The target, an Asp23/Gls24 family envelope stress response protein from Mycoplasmatota: MEHVSVNTKMNFSFNVELKVIREAILSIQKKINTIKFDKNFLLLLNSPKTNVSISMNYKIKNIKDFAFETKRLIFLIEQKVFSLINTKPININLVFEGIINENQ

The starting design, a 70-residue minibinder: QEELKNRIKNLEAKIEEASEGSSASIEFDEEEGKLRITVPSEDVTDELLDKVLDKGEELLEAIEEEEEEQ

In silico complex, binder last:
């Protein structure tokens, strides 16, 4: 399985599987109903396998909250990734798709 | 309609200016009709992100006005 190698100051390293990172990011969706993001978002490993980039499509409940909700989503993604690999993701690419449709 | 497209282009330029040389950006993808937000996590302060996203909200409002007039 693909993994991120996390080096520590205690002269050892450990591996974090990408599926663990994906599940942590997916857990954001369970707590928030004003943002809906595509569960099949792209999680890309960098060449040295020390970090990840994220590409994600999302919708929001109220268009007037665009700046707030987008910042909130960015912050929550960064928080989840940092908690696992002790660094922010290299890059977060978000594609805003519009308003959440209640029947979808 | 041409005036609204110029507004969108000017707002995209202001977003680039607000990014202050970072690679943080918001672009309108005319082919898909979507906004693309790029946030490199390094060297993007909370204040910079606020500025970029506030301008992104203005861009979104301009795009909606163009769509309503068509």
């Amino acid at each position: 399985m693909e993994h991120v190698s996390v080096n520590t100051k205690m002269n050892f390293s450990f591996n974090v599987e990408l599926k663990v990172i994906r599940e942590a990011i997916l857990s954001i969706q369970k707590k928030i109903n004003t943002i809906k993001f595509d569960k099949n978002f792209l999680l890309l490993l960098n060449s040295p396998k020390t970090n990840v980039s994220i590409s994600m499509n999302y919708k929001i409940k109220n268009i007037k909250d665009f700046a707030f909700e987008t910042k909130r989503l960015i912050f929550l993604i960064e928080q989840k990734v940092f908690s696992l690999i002790n660094t922010k993701p290299i890059n977060i690419n978000l594609v805003f798709e519009g308003i959440i449709n209640e029947n979808q | 309609q041409e005036e609204l497209k110029n507004r969108i282009k000017n707002l995209e330029a202001k977003i680039e200016e607000a990014s202050e040389g970072s690679s943080a950006s918001i672009e309108f993808d005319e082919e898909e009709g979507k906004l693309r937000i790029t946030v490199p996590s390094e060297d993007v302060t909370d204040e910079l992100l606020d500025k970029v996203l506030d301008k992104g909200e203005e861009l979104l409002e301009a795009i909606e006005e163009e769509e309503e007039e068509q």

The site is a target strand, N91 to F96, and a neighboring helix bearing F66, A67, T70, K71 and I74. The binder's second strand pairs with the target strand through the backbones of L35, I37 and V39. Its second helix lays L49, L53, E57 and L60 against the target helix and adjoining residues. Salt bridges join binder D46 and D50 to target K71, and binder K34 to target E97.

All structures and binding outcomes here are computed from modeled complexes, and none is measured. Each design is made from and compared with the reference, the best design so far.

L35F+V39I+L53V is computed to be strongly negative for binding against the starting design. In that design, L35 touches target F66 and F96, V39 touches target I74, and L53 rests on target A67, T70 and K71. The variant has no reliable pose. All three swaps keep a hydrophobic side chain, which suggests that shape matters too, though none is isolated.

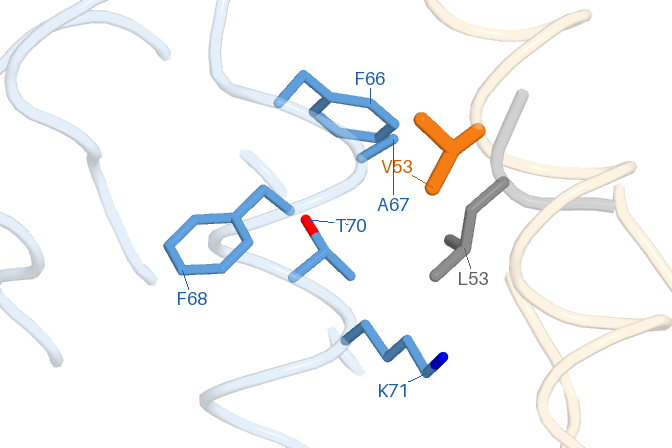
L53V laid onto the earlier design's pose near target F66, A67, T70 and K71, with the old side chain gray, the new one orange and target residues blue. Throughout, dashed lines are the polar contacts of just the one model drawn; the description keeps to bonds found in a majority of the models.

For A24M, the predicted outcome is a gain of affinity, and this design becomes the reference. Neither alanine nor methionine at this position in the first strand keeps contact with the target. Elsewhere, binder L49 gains contact with target K71, while binder T38 loses its hydrogen bond to target N93. These shifts do not clearly explain the gain; an effect on the binder's own packing is possible.

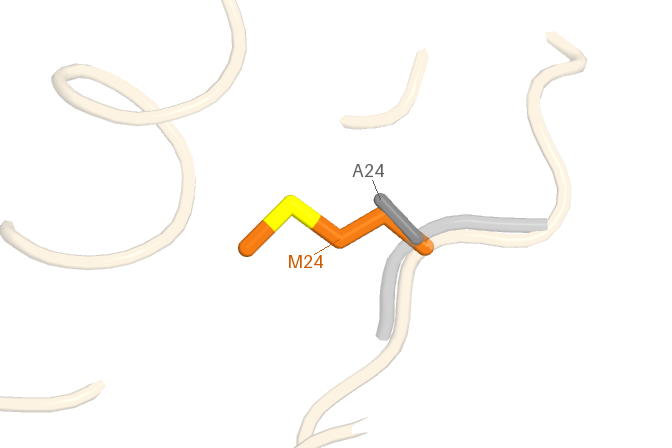
A24M, with no target residue close enough to be drawn.

S41T is classed as neutral for predicted affinity and is not kept. In the loop after the second strand, S41 hydrogen-bonds to target E78 and touches target K88. Threonine, with its extra methyl, instead packs against target E78 and I92 and hydrogen-bonds to the backbone of target P89 and I90. Both keep the main-chain bond to target I90, and the exchange appears to be even.

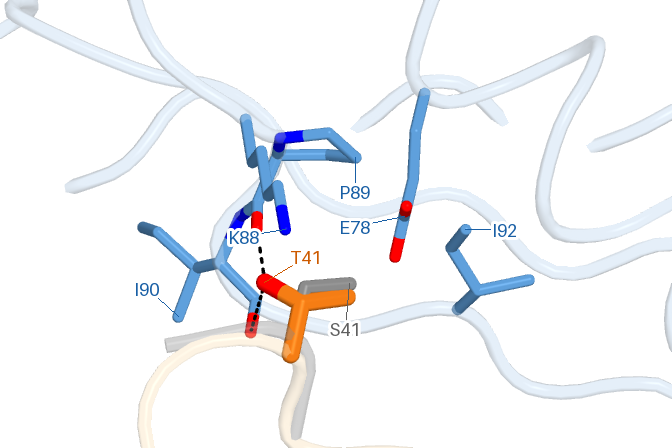
S41T with target E78, K88, P89, I90 and I92.

There is reason to expect that R36H makes binding neither stronger nor weaker, so the reference stands. Arginine and histidine both lie against target V95 from the pairing strand, and binder S41 loses its contact with target K88. Arginine's length and charge seem dispensable here.

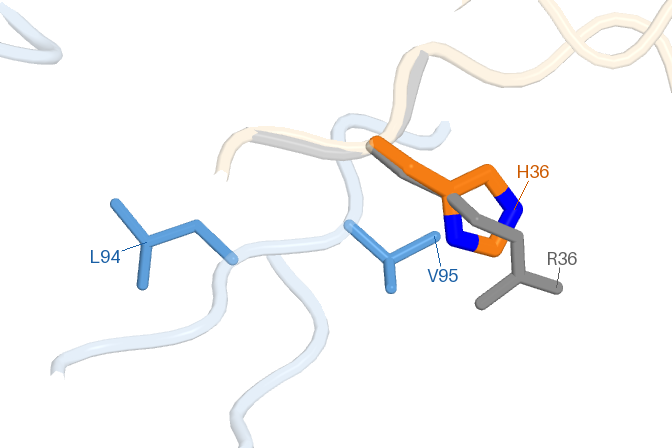
R36H beside target L94 and V95.

L35Y+L53F+L60F is probably a far worse binder by prediction and is dropped. The leucines cover target F66 and F96 from position 35, A67, T70 and K71 from 53, and I63, F66 and F96 from 60. With aromatic rings in their place, no dependable complex emerges. Crowding around target F66 is plausible, but cannot be assigned to one ring.

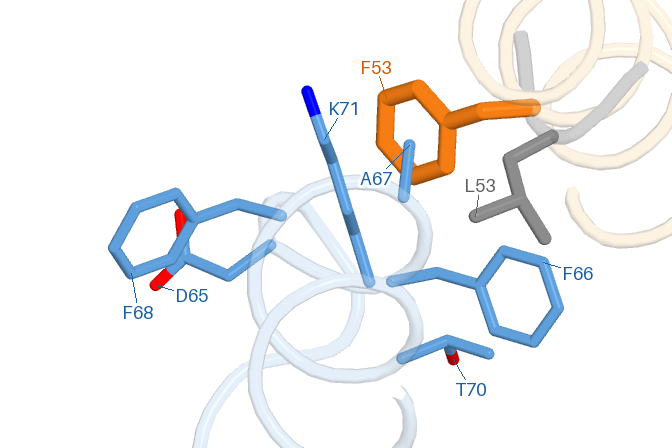
L53F laid onto the earlier design's pose near target F66, A67, T70 and K71.

G33K+L35M+P40E is predicted to improve binding and becomes the reference. Flexible, unbranched M35 keeps leucine's contacts with target F66 and F96 and its backbone bond to F96. Position 33 stays off the target, and position 40 only grazes target I90 and N91 before and after. Binder T38 regains its bond to target N93, S41 packs against target E78, and E42 bonds to target T87. Binder V39 and L49 lose contact with target I74, and L49 with K71 too. Replacing glycine and proline may steady the pairing strand, but the three swaps share the credit.

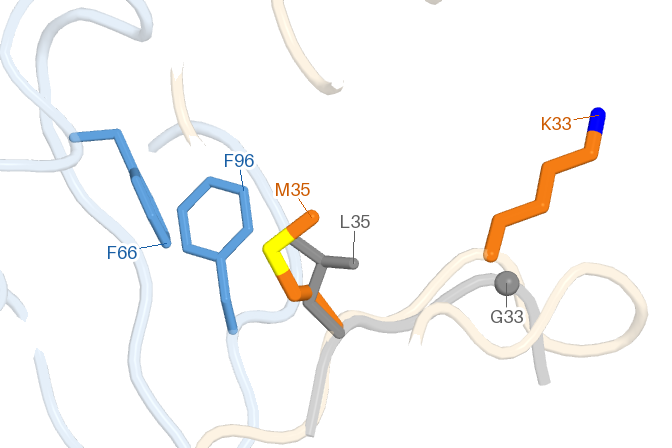
L35M and G33K with target F66 and F96.

Against this reference, E57I is computed to be strongly negative for binding and is discarded. From the second helix, E57 packs against target K64, F66 and A67 and hydrogen-bonds to the backbone of the latter two. Isoleucine still touches F66 and A67 but cannot make those bonds, and binder I37 loses contact with target L94. The carboxylate likely caps exposed backbone NH groups at the start of the target helix, a job no hydrocarbon side chain can do.

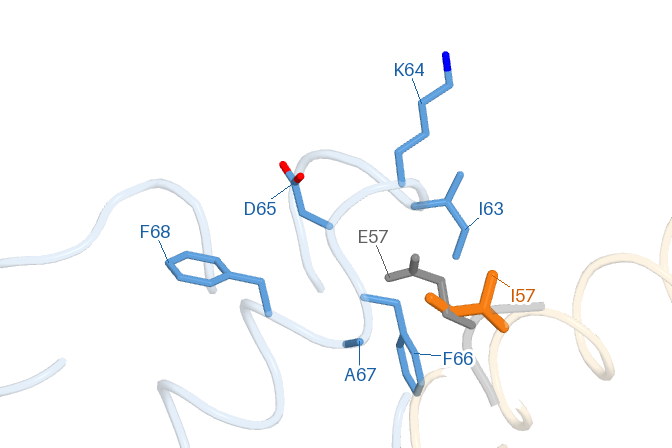
E57I with target K64, D65, F66 and A67.

For S41T on the current reference, the prediction is no change in affinity, and serine stays. Threonine again trades the hydrogen bond to target E78 for bonds to the backbone of target P89 and I90, and picks up target I92. Binder L49 regains target K71, with no evident net benefit.

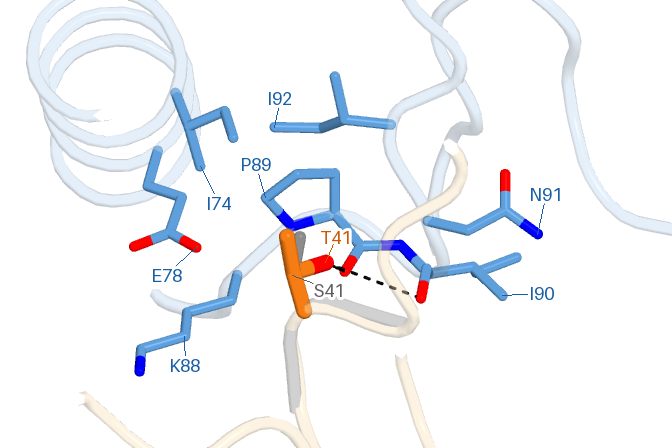
S41T with target E78, K88, P89, I90 and I92.

V39M+E57Y+L60A is classed as reducing predicted affinity and is not kept. M39 adds packing against target I74 and I92, while the shorter A60 keeps target F66 and F96 but loses I63. Y57 lies against target I63, K64 and F66 without glutamate's bonds to the backbone. Their loss is a likely contributor, given E57I, although the other swaps may also matter.

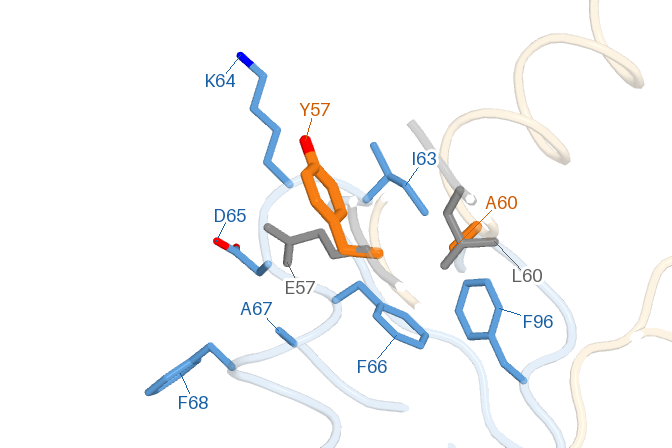
E57Y and L60A with target I63, K64, F66, A67 and F96.

There is reason to expect that V39I+L53A+L60M makes binding much weaker, and the reference holds. Before the swaps, V39 pairs with the backbone of target I92, L53 spans target F66, A67, T70 and K71, and L60 covers target I63, F66 and F96. Afterward, no pose can be trusted. Alanine could leave a hollow against the target helix, but V39I is also common to this design and an earlier one without a pose.

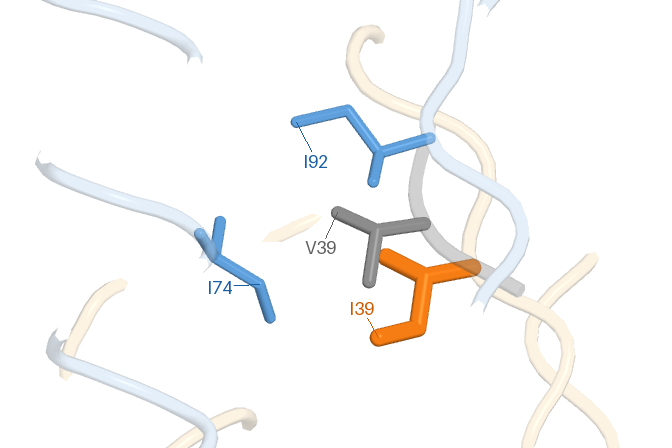
V39I laid onto the earlier design's pose beside target I74 and I92.

I37F+E42D+E61D is probably a far worse binder, as modeled, and is set aside. In the middle of the pairing strand, I37 fits against target Y58, F66 and L94. Phenylalanine keeps L94 but meets T70 in place of the two aromatics, and binder M35 loses its packing on target F96. The shorter D42 loses the bond to target T87, and D61 gives up a faint contact with target K64. A ring at 37 may fit the hydrophobic patch poorly, though it is not tested alone.

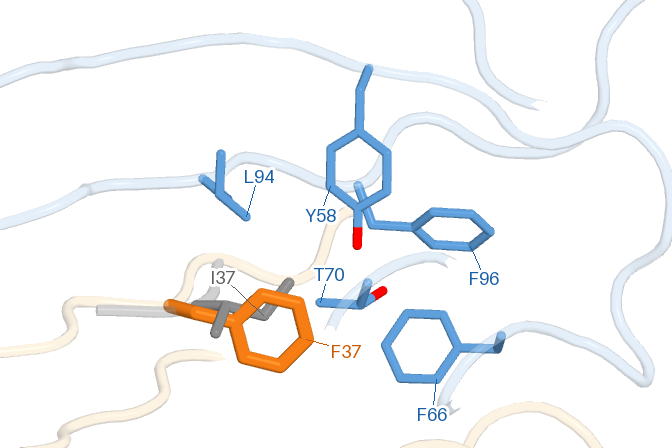
I37F with target Y58, F66, T70, L94 and F96.

V39H+D46Q+E64I is predicted to weaken binding greatly and is dropped. H39 adds contacts with target I74 and I92, and I64 settles against target I63, which glutamate only brushed. Neutral Q46 loses aspartate's salt bridge to target K71. That loss, or a polar ring beside two isoleucines, could outweigh the added packing.

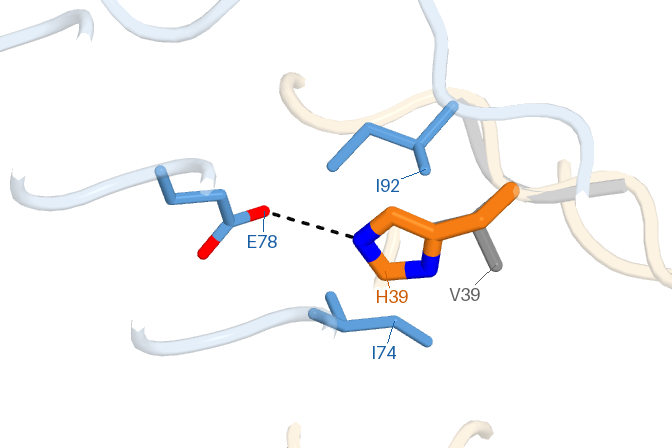
V39H with target I74, E78 and I92.

A18V+S41T+K55L is computed to be positive for binding and becomes the reference. Positions 18 and 55, in the first and second helices, have no lasting target contact before or after. T41 gives up serine's hydrogen bond to target E78, packs against E78 and I92, and bonds to the backbone of target P89, I90 and now N91. Binder E42 moves from target T87 to a bond with N51 and contact with I90. Binder L49 regains target K71, and T38 loses target N93. Since S41T alone was neutral twice, the gain probably involves the other swaps, perhaps through the binder's own fold.

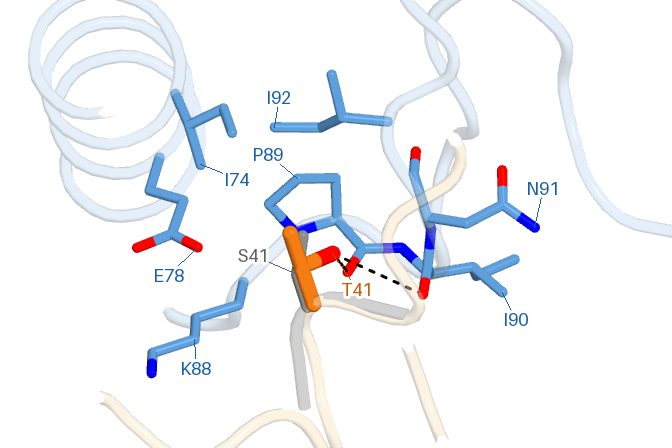
S41T with target E78, P89, I90, N91 and I92.

For E64Q, the predicted outcome is unchanged affinity, and glutamate stays. Both side chains merely skim target I63 from the far end of the second helix, so the charge appears to matter little.

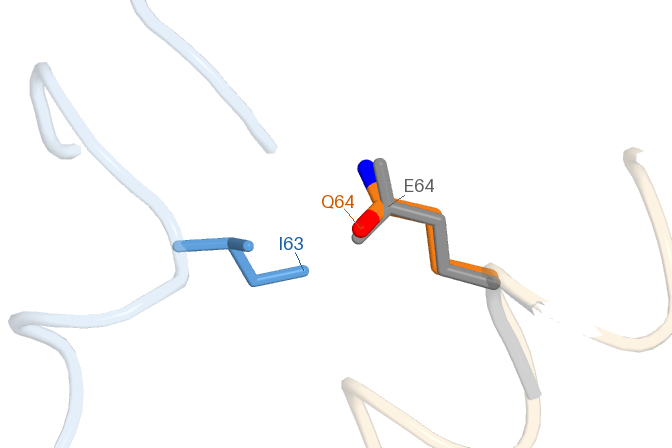
E64Q beside target I63.

I37Y+V39R+L53Y is classed as sharply reducing predicted affinity and is discarded. In the reference, I37 meets target Y58, F66 and L94, V39 pairs with target I92, and L53 lies on the target helix. The variant finds no credible pose. Larger, more polar side chains probably cannot all fit this mostly hydrophobic center.

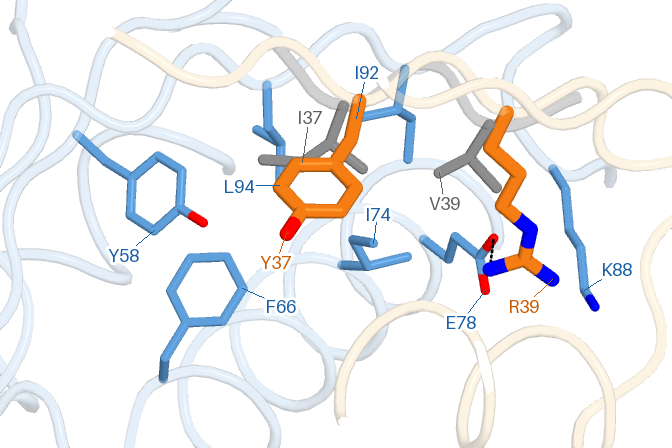
I37Y and V39R laid onto the earlier design's pose near target Y58, F66, I74, I92 and L94.

There is reason to expect that V39I+L49W+E57L makes binding much weaker, so it is not kept. I39 and W49 both reach target I74, and W49 retains leucine's contact with target K71. L57 touches target I63 and F66 but lacks the bonds to the backbone of F66 and A67. Binder M35 loses packing on target F96, and I37 on target Y58 and L94. As with the other swaps at 57, the missing carboxylate is a likely cause, and the added bulk may contribute.

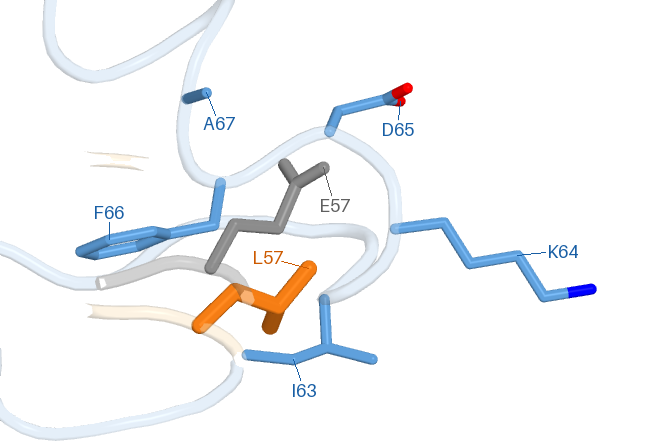
E57L with target I63, K64, F66 and A67.

K34R+L60G+E64M is probably a neutral change for predicted binding, and the reference stands. R34 preserves lysine's contact with target V95 and salt bridge to target E97. G60 loses leucine's packing on target F66 and F96 and scarcely reaches I63. M64 packs against target I63 and I99, and binder E61 also gains target I63. These contacts may compensate, or L60 may matter less than its position suggests.

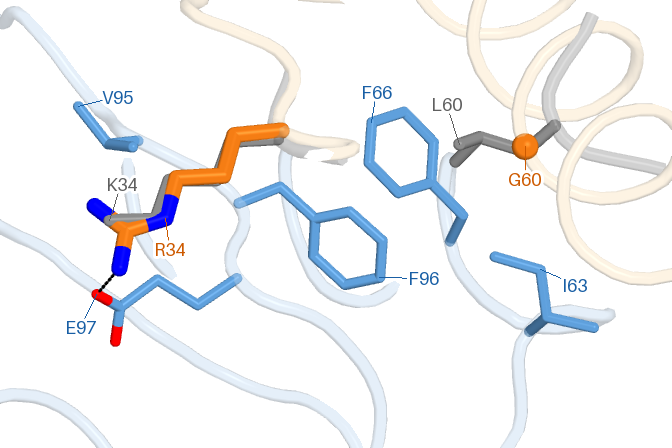
K34R and L60G with target I63, F66, V95, F96 and E97.

The best design carries A18V+A24M+G33K+L35M+P40E+S41T+K55L. It has a confidently modeled interface and is predicted to bind far better than the start: QEELKNRIKNLEAKIEEVSEGSSMSIEFDEEEKKMRITVETEDVTDELLDKVLDLGEELLEAIEEEEEEQ

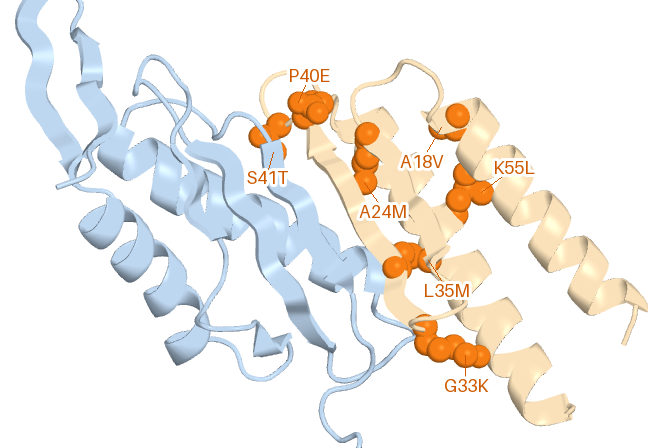
The whole final complex, with the target pale blue, the binder pale orange and side chains that differ from the start as orange spheres.

The predictions favor a binder that pairs its strand with target I90 to F96 and keeps moderately sized aliphatic side chains in the center. That means methionine or leucine at 35 against target F66 and F96, isoleucine at 37 against target Y58, F66 and L94, valine at 39, and leucine at 53 on the target helix. Every design with an aromatic ring at one of these positions, or any swap at 39 or 53, is predicted to be worse, although all those swaps come in combinations.

The clearest single requirement is glutamate at 57, bonded to the backbone of target F66 and A67; hydrophobic replacements are best avoided. The favored designs also keep acidic residues at 46 and 50 facing target K71, lysine or arginine at 34 facing target E97, and serine or threonine at 41. Positions 36 and 64 tolerate change, as does 60 in at least one combination. Every predicted gain includes a swap with no steady target contact, so the most promising approach is to preserve these anchors and vary the scaffold around them.